The target is a Coat F domain-containing protein from Bacillaceae.

Target sequence: MSDETKESLLIETVKTQHAILELLNSSLLETIKHQKSLPKDEQNQDLVHFSEQMRTVVARKPKLKNNYQKLNDQYGLSFND

Starting antibody Fv, with heavy (H:) and light (L:) chains each numbered sequentially: VH: EVQLQQSGAELVKPGASVKLSCTASGFTFTNDQFHWVKQRPEQGLEWIGRIWLDDGVTKYDPKFQGKATITADTSSNSAYLQLSSLTSEDTAVYYCSRPKEDSSLAYWGQGTLVTVSA VL: DIQMTQSPSSLSASLGGKVTITCKASQDVYLWLAWYQHKPGKGPRLLIHYADKLAPGIPSRFSGSGSGRDYSFSISNLEPEDIATYYCLQDYLSATFGGGTKLEIK

Every structure and binding effect here is a computed prediction rather than a measurement.

## Mutant 1

Problem: If H:Gln33Tyr, H:Trp52Leu and H:Asp102Ile were built together, would the mutant outbind the starting design?

Solution: Probably not; it is predicted to fall far short, with no reliable pose. Originally, H:Gln33 hydrogen-bonds to target Asn66 and Gln69 (unprefixed residues are always the target's). H:Trp52 lies against both and Lys70 while hydrogen-bonding to Asp73, and H:Asp102 only grazes Pro62. Disturbing this polar network may be costly, but no single substitution can be blamed.

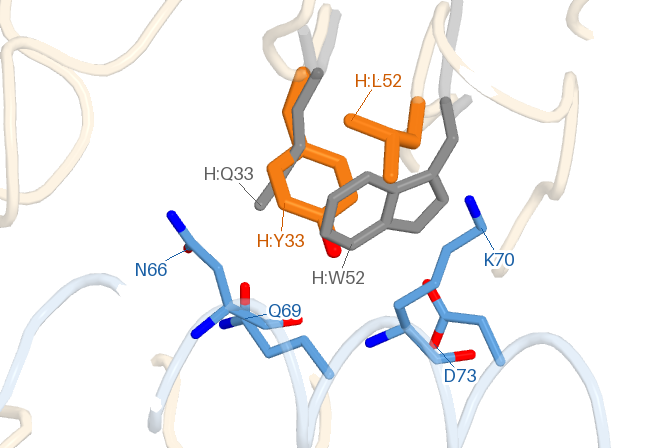
H:Trp52Leu and H:Gln33Tyr, laid onto the earlier pose near Asn66, Gln69, Lys70 and Asp73, with old side chains gray, new ones orange and target residues blue. Dashes in these pictures mark polar contacts in a single prediction; the text follows the consensus of the predictions, so the two can differ.

## Mutant 2

Problem: What happens to affinity when H:Arg50Thr, H:Asp54Asn and H:Asp102Pro are introduced?

Solution: Predicted affinity falls sharply, and the binder's placement becomes uncertain. In the starting design, H:Arg50 forms a salt bridge with Asp73, and H:Asp54 forms one with Lys70. Neutral replacements cannot keep that charge pairing, while proline may constrain the third heavy-chain loop.

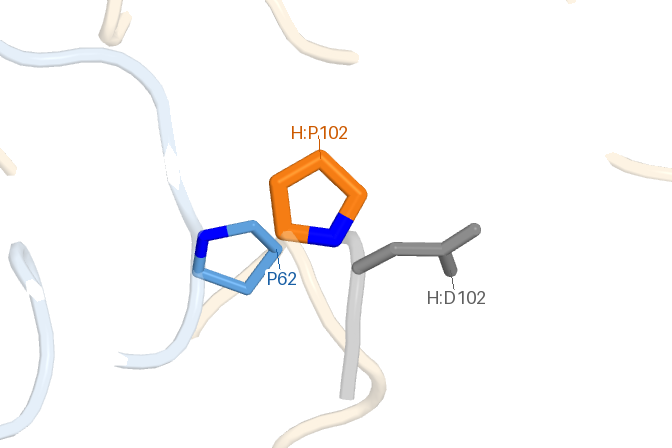
H:Asp102Pro beside Pro62, overlaid on the earlier pose.

## Mutant 3

Problem: How are H:Arg50Ser, H:Asp54Tyr and L:Tyr92Leu expected to compare with the best design so far?

Solution: Binding is likely to be greatly impaired. No dependable pose emerges, but the partners of Asp73 and Lys70 again lose their charges. L:Tyr92 bonds to Gln69 through its backbone, which leucine could in principle also do.

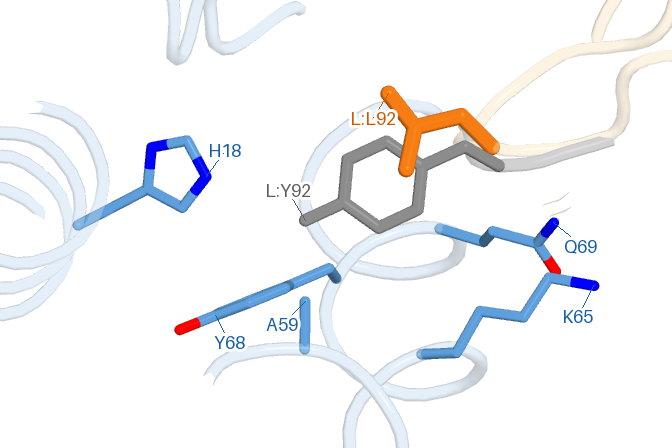
L:Tyr92Leu on the earlier pose, near His18, Lys65, Tyr68 and Gln69.

## Mutant 4

Problem: What's the binding outcome of H:Asn31Tyr, H:Arg50His and L:Tyr50His?

Solution: A large predicted reduction, without a trustworthy pose. H:Asn31 originally just brushes Asn66, and L:Tyr50 rests against Arg60. Histidine is shorter than arginine and mostly neutral, so it is probably a poor substitute for H:Arg50 opposite Asp73.

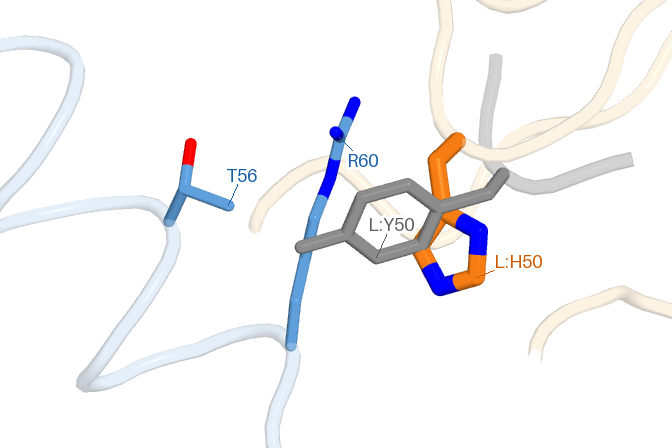
L:Tyr50His with Thr56 and Arg60.

## Mutant 5

Problem: Would a mutant carrying H:Asn31Tyr, H:Arg50Ile and L:Leu31Tyr beat the best design so far?

Solution: Probably not; it is modelled as far weaker and has no settled placement. L:Leu31 has no stable target contact to lose, whereas isoleucine at H:50 gives up the Asp73 salt bridge. Every replacement of H:Arg50 has fared badly, though always alongside other substitutions.

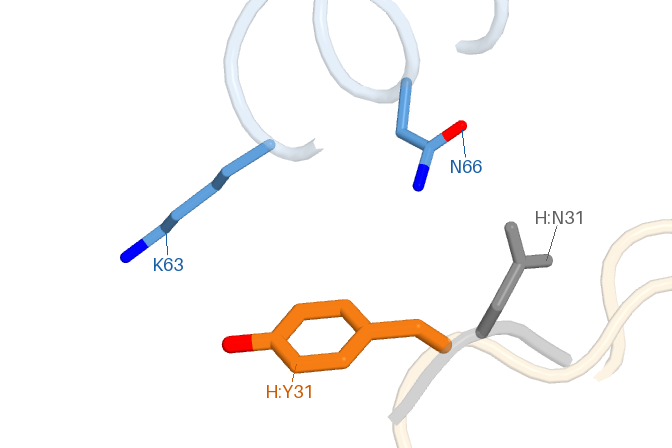
H:Asn31Tyr near Lys63 and Asn66, superimposed on the earlier pose.

## Mutant 6

Problem: How does affinity respond to H:Trp52Ser, L:Tyr50Phe and L:Tyr92Leu?

Solution: Computed affinity falls, and the pose is again uncertain. Serine lacks the broad surface that H:Trp52 spreads over Asn66, Gln69 and Lys70. Phenylalanine retains the ring that meets Arg60 but drops its hydroxyl, and L:92 loses its ring altogether. Their effects cannot be separated.

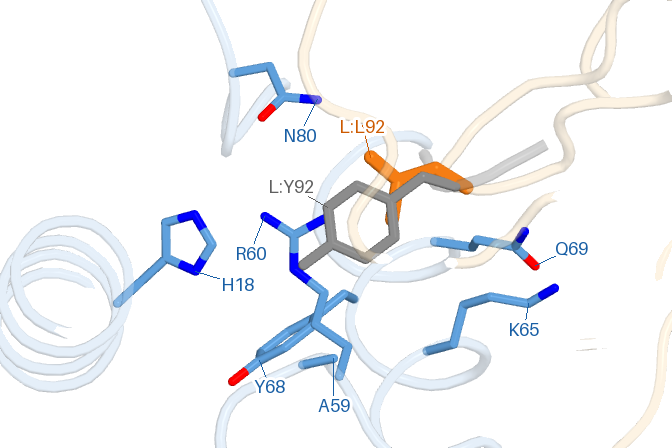
L:Tyr92Leu among His18, Lys65, Tyr68 and Gln69.

## Mutant 7

Problem: What is the expected effect of H:Trp52Leu, H:Asp54Ser and H:Val57Pro?

Solution: Binding is likely much impaired, with no convincing pose. All three sit in the second heavy-chain loop, where H:Val57 contacts Lys70, Asp73 and Gln74. Losing a ring and a salt bridge while adding proline plausibly undermines this loop's fit. The starting design remains the best so far.

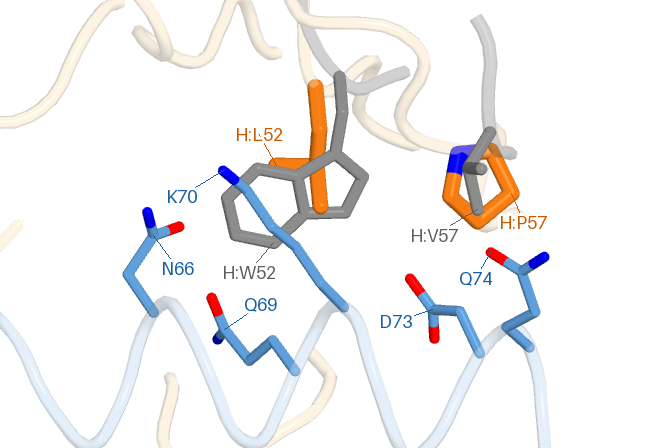
H:Trp52Leu and H:Val57Pro with Asn66, Gln69, Lys70, Asp73 and Gln74.

## Mutant 8

Problem: What comes of combining H:Asp102Gly, L:Leu31Phe and L:Lys53Ile?

Solution: A predicted improvement, and all three carry forward. L:Phe31 reaches Asn25 and Leu29, where leucine made no lasting contact. H:Gly102 still only skims Pro62, and L:53 stays clear of the target. Nearby, H:Glu101 settles against Pro62 and the H:Ser103 backbone bonds to Lys65.

The hydrogen bonds from H:Gln33 to Asn66 and from the L:Asp91 backbone to Lys65 disappear, as does L:Leu93's contact with Phe79. A ring covering hydrophobic Leu29 and a more flexible heavy-chain loop could each help offset those losses.

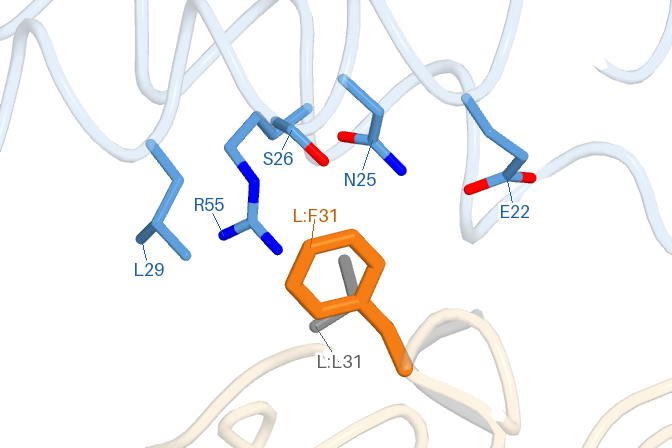
L:Leu31Phe near Asn25 and Leu29, with the old binder laid onto the new pose.

## Mutant 9

Problem: If L:Trp32Leu were added, would it outbind the best design so far?

Solution: Probably not; it is predicted to fall short. Leucine still touches Lys65, and L:Tyr92 gains contact with His18, but L:Tyr50 loses a hydrogen bond to Asn25. Tryptophan's broad ring may suit the long lysine side chain better and help position its own neighbours.

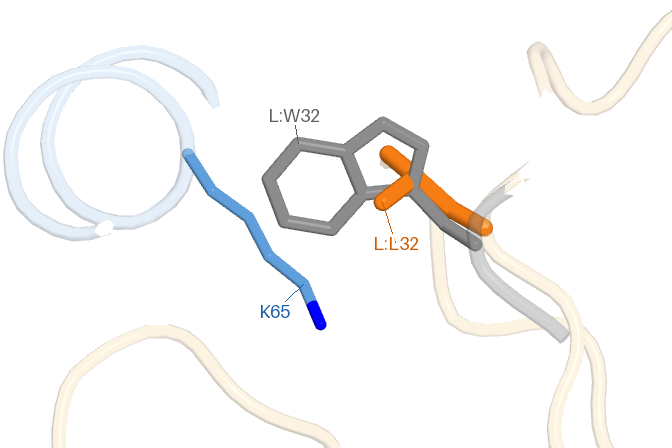
L:Trp32Leu beside Lys65.

## Mutant 10

Problem: What does L:Leu93Val do to affinity?

Solution: Modelled affinity drops. In the third light-chain loop, leucine contacts Tyr68 and Asn72, while valine retains only Asn72. The shorter side chain apparently cannot reach the aromatic ring, so being hydrophobic is not enough.

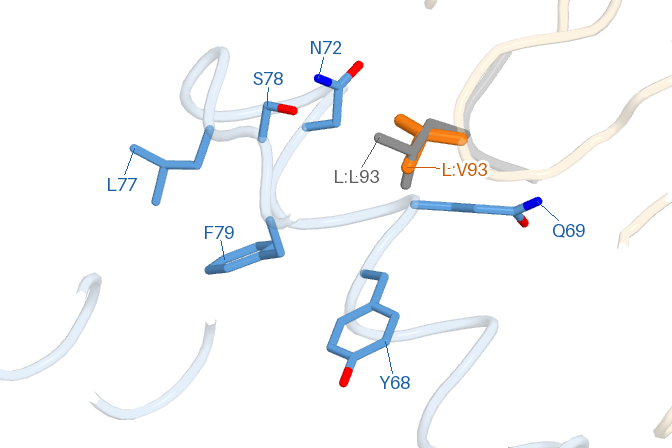
L:Leu93Val near Tyr68, Asn72 and Phe79.

## Mutant 11

Problem: How should L:Tyr30Ile compare with the best design so far?

Solution: Binding is likely impaired. From the first light-chain loop, tyrosine spans His18, Glu22 and Asn80. Isoleucine keeps His18 and Glu22 but misses Asn80, suggesting that tyrosine's length and polar tip suit the gap between the target's helix and tail.

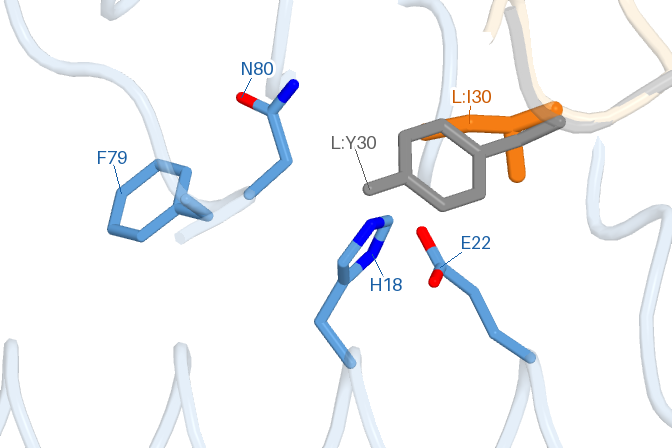
L:Tyr30Ile with His18, Glu22, Phe79 and Asn80.

## Mutant 12

Problem: What's the outcome for binding of H:Trp52Gln with H:Gly102Lys?

Solution: A computed improvement, and the pair is kept. H:Gln52 retains only Lys70 among tryptophan's partners. H:Lys102, however, lies along Thr56 and Pro62 and bonds to Arg60 through its backbone, where glycine hardly engaged.

L:Gln27 also gains packing against Asn80, the L:Asp28 backbone bonds to that residue, and L:Tyr30 bonds to the Phe79 backbone. Meanwhile, H:Val57 releases Lys70 and Gln74, and H:Ser103 loses its bond to Lys65. Lysine's reach may compensate for the lost ring, but neither substitution is tested alone.

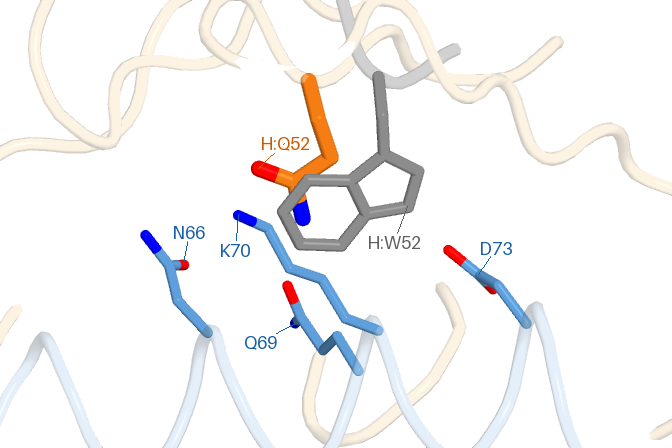
H:Trp52Gln near Asn66, Gln69, Lys70 and Asp73.

## Mutant 13

Problem: Would H:Asp54His, L:Asp28Tyr and L:Tyr30Trp together surpass the best design so far?

Solution: Probably not; predicted binding is far weaker. L:Tyr28 keeps the backbone bond to Asn80, both new light-chain rings hydrogen-bond to Glu22, and L:Trp30 reaches Leu21. L:Trp32 also gains His18, Leu64 and Tyr68.

Yet L:Trp30 gives up Phe79, and H:His54 merely touches Lys70 where aspartate formed a salt bridge. H:Gln52 loses Lys70, H:Glu101 loses Pro62, and H:Lys102 loses its bond to Arg60. The new contacts seem unable to repay these losses.

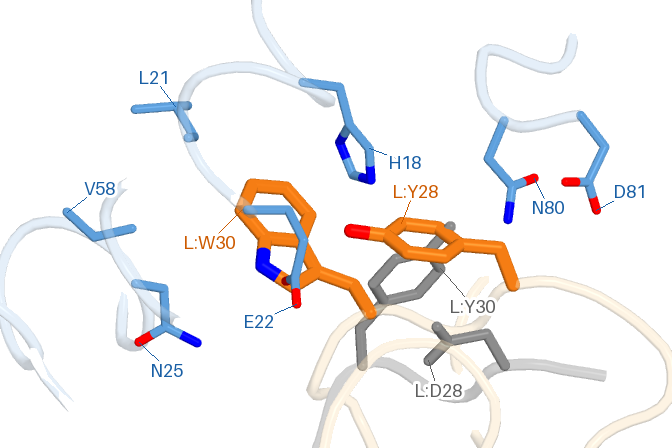
L:Tyr30Trp and L:Asp28Tyr near His18, Leu21, Glu22 and Asn80.

## Mutant 14

Problem: Where does affinity go with H:Asn31Tyr, L:Asp28Gln and L:Leu93Arg?

Solution: Predicted affinity falls steeply, leaving no reliable pose. Beforehand, H:Asn31 grazes Lys63 and Asn66, L:Asp28 holds Asn80 through its backbone, and L:Leu93 nestles among Tyr68, Gln69, Asn72 and Phe79. A long, charged arginine may fit that partly aromatic site poorly, though the other substitutions could contribute.

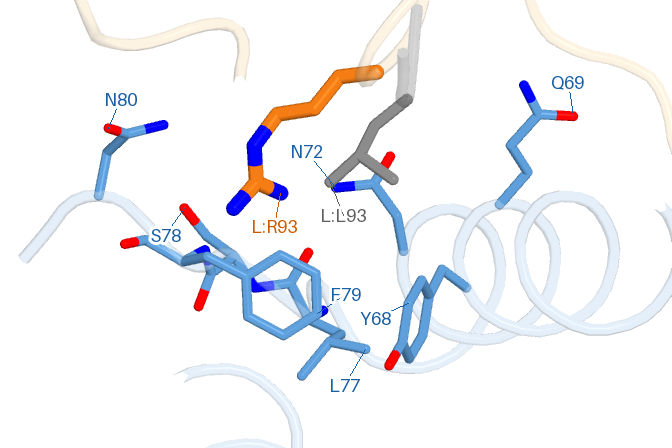
L:Leu93Arg placed on the earlier pose, near Tyr68, Gln69, Asn72 and Phe79.

## Mutant 15

Problem: What is expected of L:Asp52Glu relative to the best design so far?

Solution: Binding is likely improved, and the substitution stays. In the second light-chain loop, aspartate has no persistent target contact, whereas glutamate forms a salt bridge with Arg55. An extra methylene apparently brings the same charge within reach, outweighing a lost contact between L:Ile53 and Arg60.

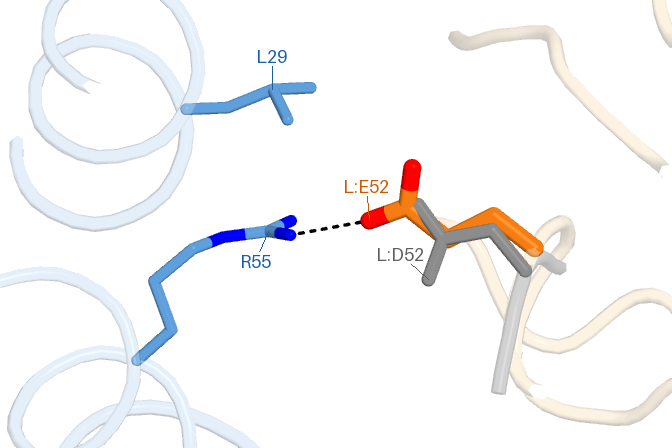
L:Asp52Glu with Leu29 and Arg55.

## What the target wants

Mutant 15 is the best design overall, predicted to bind far better than the start and with a confidently modelled interface. It carries H:Trp52Gln, H:Asp102Lys, L:Leu31Phe, L:Asp52Glu and L:Lys53Ile.

Final sequence: VH: EVQLQQSGAELVKPGASVKLSCTASGFTFTNDQFHWVKQRPEQGLEWIGRIQLDDGVTKYDPKFQGKATITADTSSNSAYLQLSSLTSEDTAVYYCSRPKEKSSLAYWGQGTLVTVSA VL: DIQMTQSPSSLSASLGGKVTITCKASQDVYFWLAWYQHKPGKGPRLLIHYAEILAPGIPSRFSGSGSGRDYSFSISNLEPEDIATYYCLQDYLSATFGGGTKLEIK

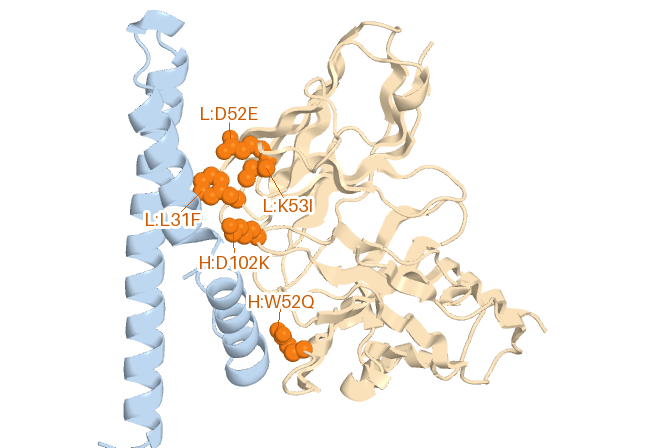
The final complex, with the target pale blue, the binder pale orange and side chains that differ from the start as orange spheres.

The predictions favor complementary charges: H:Arg50 opposite Asp73, H:Asp54 opposite Lys70, L:Asp91 opposite Lys65 and L:Glu52 opposite Arg55. Only the last is isolated by a single substitution. Polar side chains suit the Asn66 region, where H:Gln33 and H:Gln52 both form hydrogen bonds in the final model.

They also favor side chains large enough to reach their partners. The clearest cases are L:Tyr30 between His18 and the target's tail, L:Trp32 against Lys65, and L:Leu93 against Tyr68, since a smaller residue at each lowers predicted binding. L:Phe31 over Leu29 and H:Lys102 along Thr56 and Pro62 look useful too, although each arrives with other changes.

The predictions argue against neutralizing the salt bridges, shrinking those light-chain side chains, or adding bulky rings at the expense of existing contacts. On this target, they favor keeping the charge pairs and extending side chains toward partners just out of reach.